The starting design is a 93-residue minibinder against a bacterial toxin.

Target sequence: MPNSYTNSKQAEKDINHITKRSMADFGEVQTDKYLEGLAEALIKISLAPKLGRRFIHGETQQTYLYYRYISHIIYYRERKNDIFIIRILHTKMLPKKHL

Starting design: MSEAERLGAEGKKHVEVIFKEKGVEYETLTVEYKTEPGEDDDDKDPSFVVRFKLKKPLSKDDKELTQRVVHLTIDLRRLADKVGVQVVVQQVQ

Predicted structure:
């Protein structure tokens, strides 16, 4: 069965923020390595969505999945033909405040 | 031809170069300049939506193709910095 993912616009902005912060703190070589691992994680969960842990958002009753990649958590949900990447948030951020 | 269609066509030329450079073959590729949010997305900022279907589907057994697609997506996002407009990646099957 083919597996696909779609980033939300907010998830793309999250990646851009991660990139800019990492460039400032660690420079290009380390940032490139971090982004390669993040992109690989996105592909991995698109191929096997059940790798994430289940989370139900209390206000919307929407079921989300989350998968940790180093210092960030990828929040996503399954759709009929893909996974939809909702946010990519630092592990210290509260999901209900940012979802 | 609208402005959005012209921007999308110009963006597609840049995107096609990146696919060629990374050695990633596609069955379909569209690049659209969008100024309005999609149904599942509340963000109103304009974006280039890069939608592609790979000629060969990804599989866990083909790690070389997976790596090329990883590097492709990184370069597509770097294009956003160069052009000053967000790039949204959509891989379809």
């Amino acid at each position: 069965m083919p597996n696909s993912y779609t980033n939300s616009k907010q998830a793309e902005k999250d990646i851009n923020h991660i990139t800019k912060r990492s460039m400032a703190d660690f420079g290009e070589v380390q940032t490139d390595k971090y982004l390669e691992g993040l992109a690989e994680a996105l592909i991995k969960i698109s191929l096997a969505p059940k790798l994430g842990r289940r989370f139900i958002h209390g206000e919307t009753q929407q079921t989300y999945l989350y998968y940790r990649y180093i210092s960030h958590i990828i929040y996503y949900r399954e759709r009929k033909n893909d996974i939809f990447i909702i946010r990519i948030l630092h592990t210290k951020m509260l999901p209900k405040k940012h979802l | 031809m609208s402005e959005a269609e012209r921007l999308g066509a110009e963006g597609k030329k840049h995107v096609e170069v990146i696919f060629k450079e990374k050695g990633v073959e596609y069955e379909t590729l569209t690049v659209e300049y969008k100024t309005e949010p999609g149904e599942d997305d509340d963000d109103k900022d304009p974006s280039f939506v890069v939608r592609f279907k790979l000629k060969k589907p990804l599989s866990k057994d083909d790690k070389e193709l997976t790596q090329r697609v990883v590097h492709l997506t990184i370069d597509l996002r770097r294009l956003a910095d160069k052009v000053g407009v967000q790039v949204v990646v959509q891989q379809v099957q």

The binder's second helix lies across target Leu35, Glu36, Ala39 and Ile43, while its third strand pairs with the target's N-terminal strand at Tyr5. An acidic binder loop reaches target Lys9 and Lys13. All structures and effects on binding here are model predictions, with nothing measured in an assay. Each variant is made from and compared with the best design so far, called the reference.

## Variant 1

Binder Gln67 grazes target Glu36, while binder Gln86 rests on target Glu12 and Lys13 and hydrogen-bonds to the Lys9 backbone. What does Q67Y/Q86N do?

Result: Predicted affinity is essentially unchanged, and the reference stays. Tyr67 remains peripheral, and the shorter Asn86 keeps the hydrogen bond without the packing, suggesting that glutamine's packing adds little.

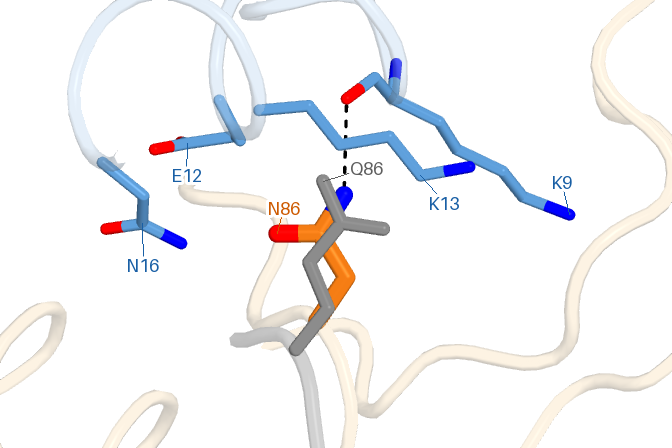
Q86N is shown with the old side chain in gray, the new in orange, and target Lys9, Glu12, Lys13 and Asn16 in blue. In every panel, a dashed line is a polar contact in that particular model; some don't hold up in repeat predictions, and the text doesn't count them.

## Variant 2

Binder Lys60 sits in a loop, just reaching target Leu47, and Gln86 lies against target Glu12 and Lys13. How does K60W/Q86I fare?

Result: Predicted affinity rises sharply, and both substitutions enter the reference. Trp60 covers target Leu47 and Ala48, while Ile86 loses the hydrogen bond but still meets target Glu12 and Lys13. Either may help by burying nonpolar surface, which even charged side chains offer along their stems.

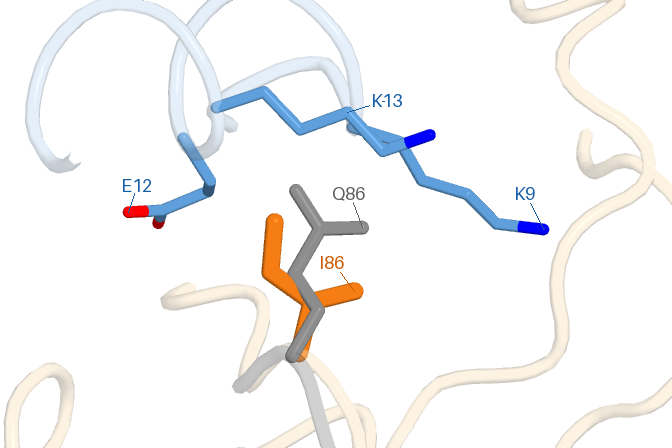
Q86I is shown beside target Lys9, Glu12 and Lys13.

## Variant 3

In the binder's loops, Asp43 contacts target Lys9 and forms a salt bridge with Lys13, and Leu58 touches target Ile43. What follows from D43E/L58V?

Result: The pair is computed to be unfavorable and is dropped. Glu43 keeps the same partners and Val58 adds target Leu47, so the contacts do not explain the decline.

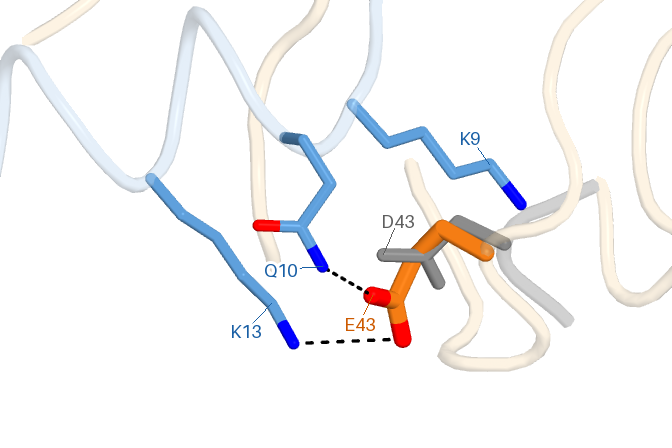
D43E is shown with target Lys9, Gln10 and Lys13.

## Variant 4

Binder Ile86 leans on target Glu12 and Lys13, and the terminal Gln93 meets target Pro2 and Ser4. What is the effect of I86Y/Q93H?

Result: Predicted affinity falls, so the reference stands. Tyr86 trades target Glu12 for Asn16, and His93 settles against target Asn3 and Ser4. The rings may fit less well, though neither can be singled out.

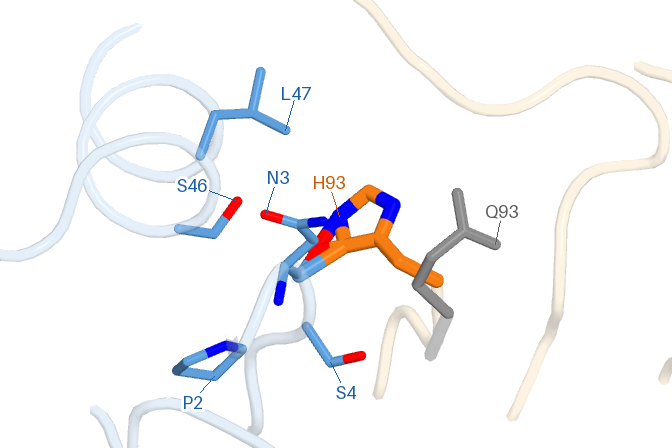
Q93H is shown near target Pro2, Asn3 and Ser4.

## Variant 5

Binder Asp45 forms a salt bridge with target Lys13, and Ile74, in the second helix, rests on target Leu35 and Glu36. How does D45W/I74N compare?

Result: Predicted affinity falls steeply, and neither substitution is kept. Trp45 loses the salt bridge, Asn74 touches only target Leu35, and neighboring helix contacts disappear. Removing a complementary charge and making a packing residue polar could both contribute.

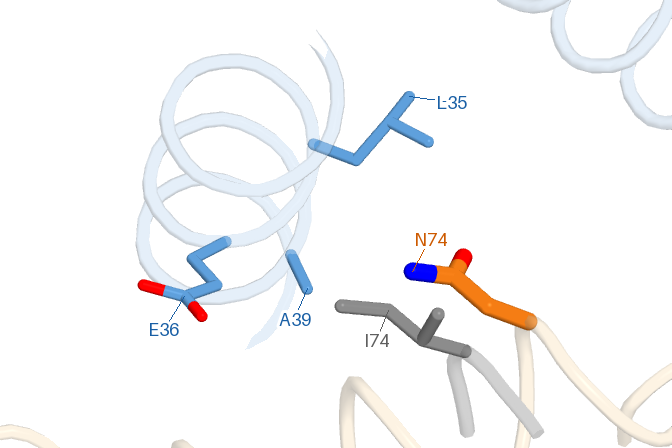
I74N is shown against target Leu35, Glu36 and Ala39.

## Variant 6

Binder Gln90, in the third strand, touches target Thr6, while Gln93 contacts target Pro2 and Ser4. What happens with Q90L/Q93L?

Result: This variant is computed to be strongly unfavorable and is set aside. Both leucines touch the target, but backbone hydrogen bonds to its Ser4, Tyr5 and Asn7 vanish. Disrupted strand pairing is a likely cause.

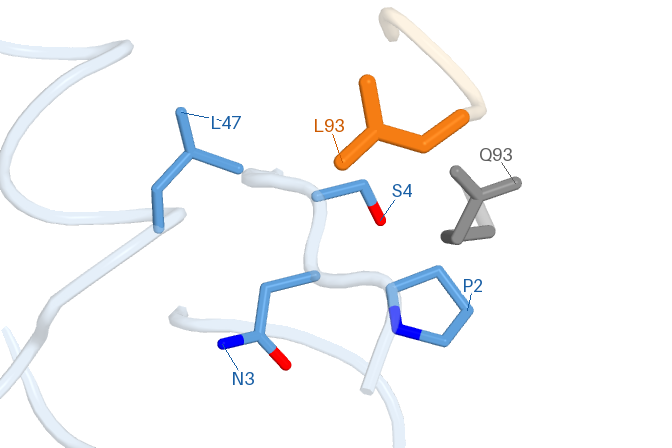
Q93L is shown with target Pro2, Asn3, Ser4 and Leu47.

## Variant 7

Binder Trp60 covers target Leu47 and Ala48, and Ile86 meets target Glu12 and Lys13. Where does W60A/I86A leave the design?

Result: There is a large fall in predicted affinity, and the reference holds. Ala60 only brushes target Leu47, and Ala86 has no stable contact. Lost packing probably accounts for this, though the pair does not reveal which site matters more.

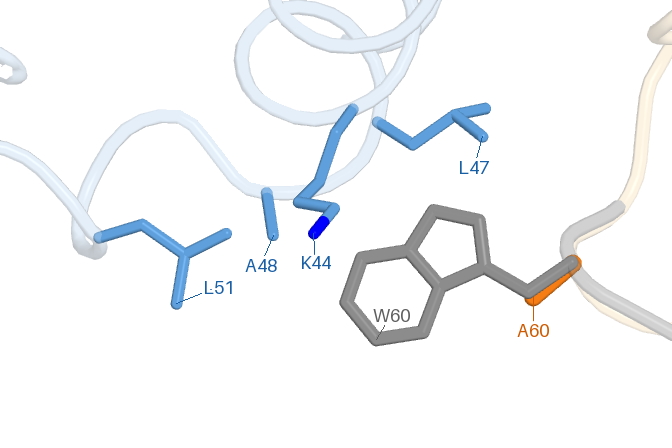
W60A is shown near target Lys44, Leu47, Ala48 and Leu51.

## Variant 8

Binder Ser47, in the second strand, touches target Lys9, and Gln90 touches target Thr6. What does S47Y/Q90L bring?

Result: Predicted affinity falls markedly, and the pair is discarded. Both residues keep their partners, but the acidic loop rearranges its contacts with target Lys9 and Lys13. Tyrosine may crowd that loop, or the cost may lie with Q90L, shared with variant 6.

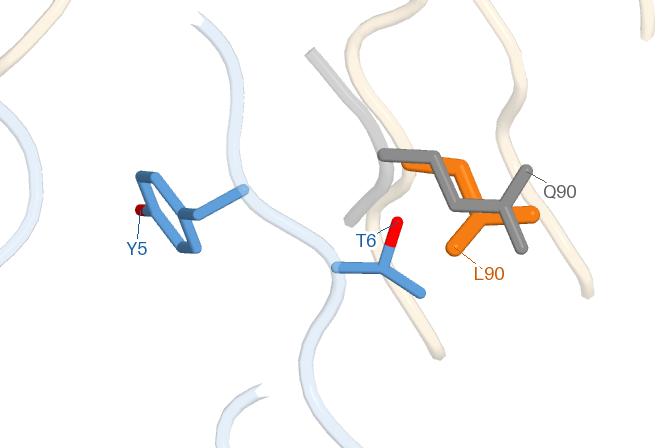
Q90L is shown beside target Tyr5 and Thr6.

## Variant 9

The backbone of binder Val89 hydrogen-bonds to target Asn7 and Glu12, and that of Gln91 to target Ser4 and Tyr5. How does V89I/Q91L perform?

Result: The pair is computed to be favorable and is carried forward. Ile89 keeps its backbone bonds, and Leu91 still pairs with and rests on target Tyr5, though the Ser4 bond goes. Added nonpolar bulk along an intact strand pairing may improve the fit.

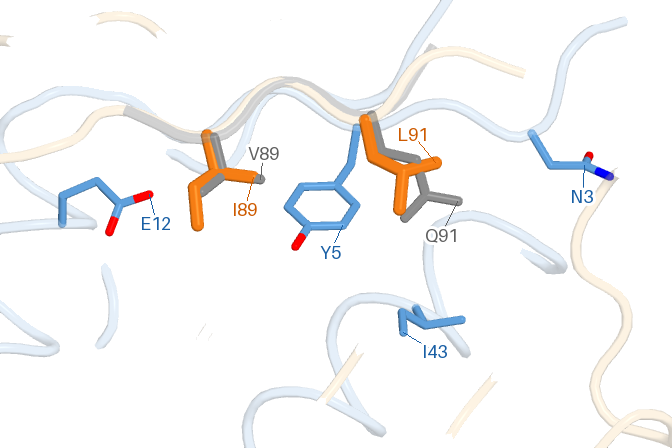
V89I/Q91L is shown with target Asn3, Tyr5, Glu12 and Ile43.

## Variant 10

Binder His71 hydrogen-bonds to target Glu36, and Ile74 lies on target Leu35 and Glu36. What comes of H71K/I74V?

Result: Predicted affinity holds steady, leaving the reference in place. Lys71 touches target Glu36 without the hydrogen bond, and Val74 keeps isoleucine's partners. A smaller branched nonpolar residue appears sufficient here.

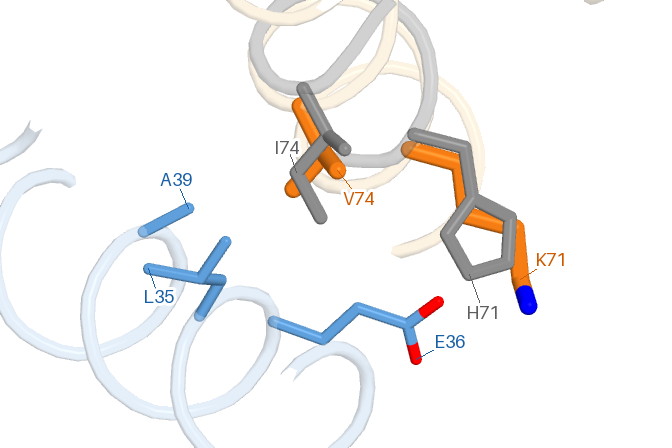
H71K/I74V is shown against target Leu35, Glu36 and Ala39.

## Variant 11

Binder Asp45 pairs its charge with target Lys13, while the Ile89 backbone bonds to target Asn7 and Glu12. What does D45L/I89M do?

Result: The change is computed to be highly unfavorable and is not kept. The backbone bonds survive, but Leu45 cannot form the salt bridge. A less acidic loop may be costly, as may replacing a strand-favoring branched residue with flexible methionine.

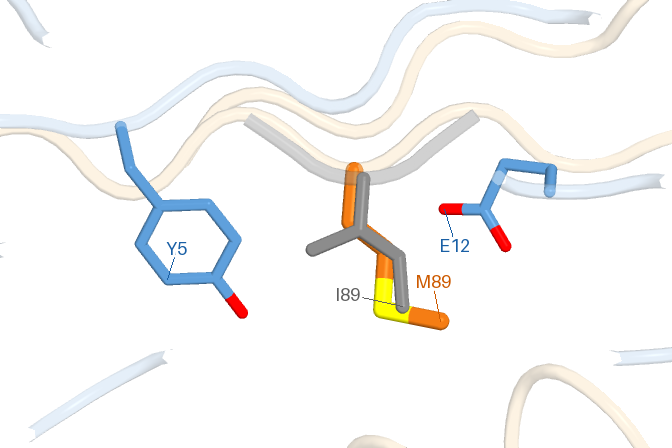
I89M is shown beside target Tyr5 and Glu12.

## Variant 12

On the binder's second helix, His71 hydrogen-bonds to target Glu36 and Arg78 forms a salt bridge with target Asp32. How does H71K/R78K fare?

Result: The pair is computed to be about neutral, and the reference stays. Both lysines make only glancing contact with those partners, suggesting that neither original interaction is essential.

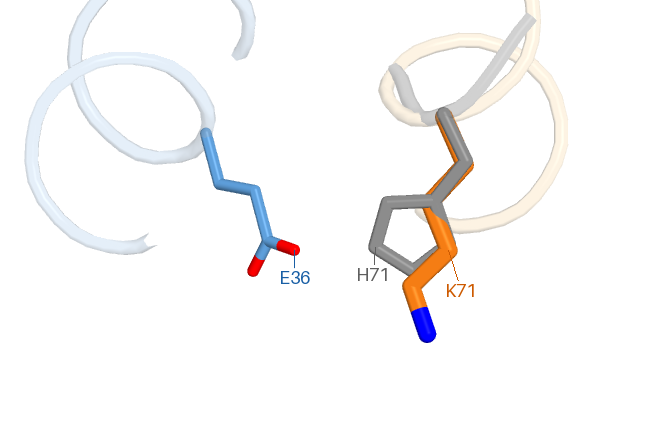
H71K is shown with target Glu36.

## Variant 13

Binder Leu58 skims target Ile43 and Leu47, Arg77 forms a salt bridge with target Glu12 and touches Ile15, and Val88 meets target Lys9. What is the effect of L58H/R77K/V88L?

Result: Predicted affinity falls, and all three are dropped. Lys77 and Leu88 keep their partners, but His58 finds none, and binder Ile89 loses its backbone pairing with target Asn7. A shift in how the binder sits may be responsible.

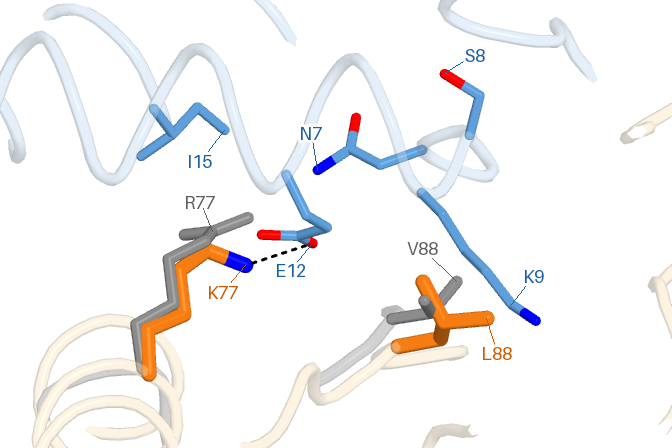
R77K/V88L is shown near target Asn7, Lys9, Glu12 and Ile15.

## Variant 14

Binder Trp60 now rests on target Lys44 and Leu47, and Leu91 on target Tyr5. What happens with W60S/L91Q?

Result: Predicted affinity scarcely moves, so the reference keeps Trp60 and Leu91. Ser60 hardly reaches target Leu47, while Gln91 retains target Tyr5 and hydrogen-bonds to the Asn3 backbone. Unless these changes offset each other, the earlier gains probably owe more to binder Ile86 and Ile89.

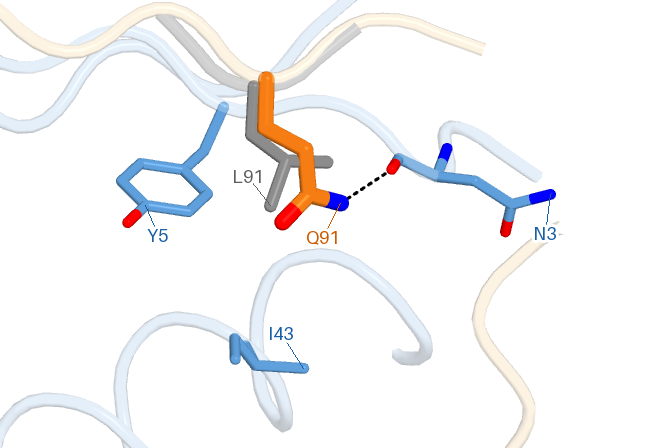
L91Q is shown with target Asn3, Tyr5 and Ile43.

## Variant 15

Binder Ile18 and Lys63, in the first and second helices, have no lasting target contact, and the binder's own Glu36 grazes target Lys9 from a loop. How does I18V/E36L/K63E compare?

Result: Predicted affinity rises, and all three join the reference. Val18 and Leu36 add no firm contact, and Glu63 lies near the like-charged target Glu40. Binder Asp43 gains a salt bridge to target Lys9 as Asp45 loses its own to target Lys13. The contacts offer no clear explanation.

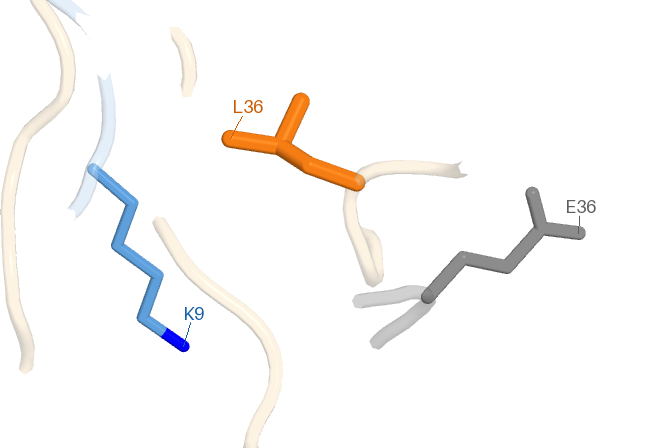
Binder substitution E36L is shown near target Lys9.

## Variant 16

Binder His71 and Ile74 meet target Glu36, Ile74 also touches target Leu35, and Ile86 now lies on target Lys9 and Lys13. What follows from H71K/I74V/I86A?

Result: The combination is computed to be unfavorable and is set aside. Lys71 forms a salt bridge with target Glu36 and Val74 keeps its packing, but Ala86 loses contact. Since H71K/I74V is neutral on an earlier reference, I86A is the likely cause.

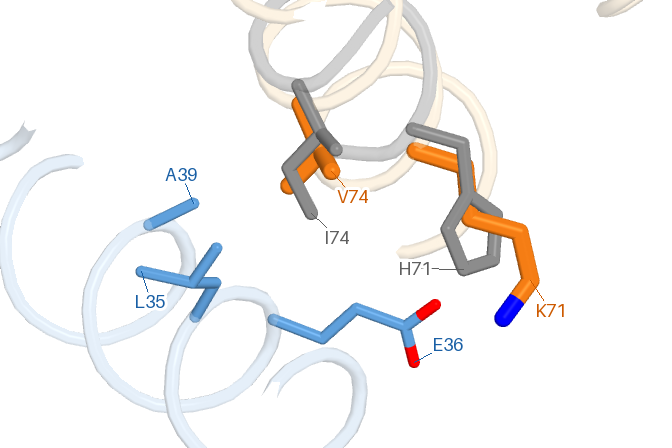
H71K/I74V is shown beside target Leu35, Glu36 and Ala39.

## Variant 17

Binder Ser59 brushes target Leu47, while Ile89 rests on target Tyr5 and bonds through its backbone to target Asn7 and Glu12. What does S59R/I89Q bring?

Result: Predicted affinity falls, and the reference is retained. Arg59 stays marginal, whereas Gln89 loses the packing on target Tyr5 and the bond to Glu12. The polar residue at position 89 seems the likelier liability.

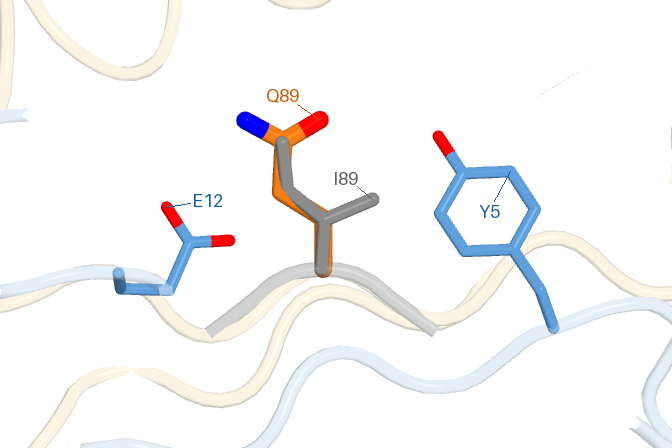
I89Q is shown with target Tyr5 and Glu12.

## Variant 18

Binder Ile74 sits on target Leu35 and Glu36, and Arg77 engages target Glu12 and Ile15. How does I74Y/R77I perform?

Result: The pair is computed to be strongly unfavorable and is rejected. The binder can no longer be placed reliably on the target, so new contacts cannot be read. Crowding by tyrosine and loss of arginine's salt bridge are plausible but untested causes.

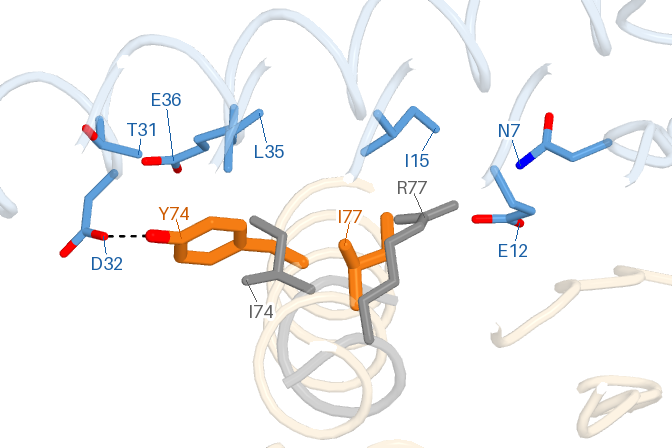
I74Y/R77I is shown with target Glu12, Ile15, Leu35 and Glu36.

## The final design

The best design is variant 15, which carries I18V/E36L/K60W/K63E/Q86I/V89I/Q91L. Its predicted affinity is far above that of the starting design, and its interface is modelled with confidence.

Final sequence: MSEAERLGAEGKKHVEVVFKEKGVEYETLTVEYKTLPGEDDDDKDPSFVVRFKLKKPLSWDDEELTQRVVHLTIDLRRLADKVGVIVVIQLVQ

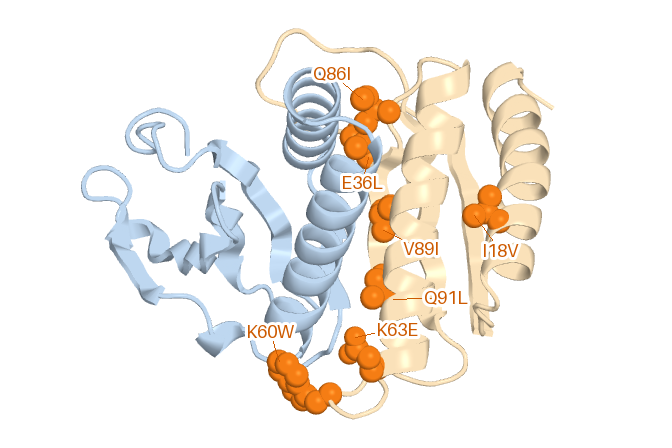
The whole final complex is shown with the target in pale blue, the binder in pale orange, and side chains that differ from the start as orange spheres.

## What this target wants

Because substitutions come in groups, preferences at single positions are inferences. The predictions favor a binder strand, at positions 89 to 91, whose backbone pairs with target Tyr5 and Asn7. They favor isoleucine at binder position 89, beside target Tyr5, and at position 86, against target Lys9 and Lys13. Glutamine is best retained at binder positions 90 and 93.

Along the binder's second helix, the predictions favor compact nonpolar side chains: Val69 and Val70 against target Ile43 and Ala39, and isoleucine or valine at 74 against target Leu35. They also favor complementary charges, with binder Arg77 facing target Glu12, and binder Asp43 and Asp45 near target Lys9 and Lys13. Binder Trp60 covers the patch around target Leu47 but appears replaceable, as do binder His71, Arg78 and Leu91.

The changes to avoid are those in variants whose predicted affinity falls, chiefly nonpolar residues at binder position 45, asparagine or tyrosine at 74, isoleucine at 77, alanine or tyrosine at 86, methionine or glutamine at 89, and leucine at 90.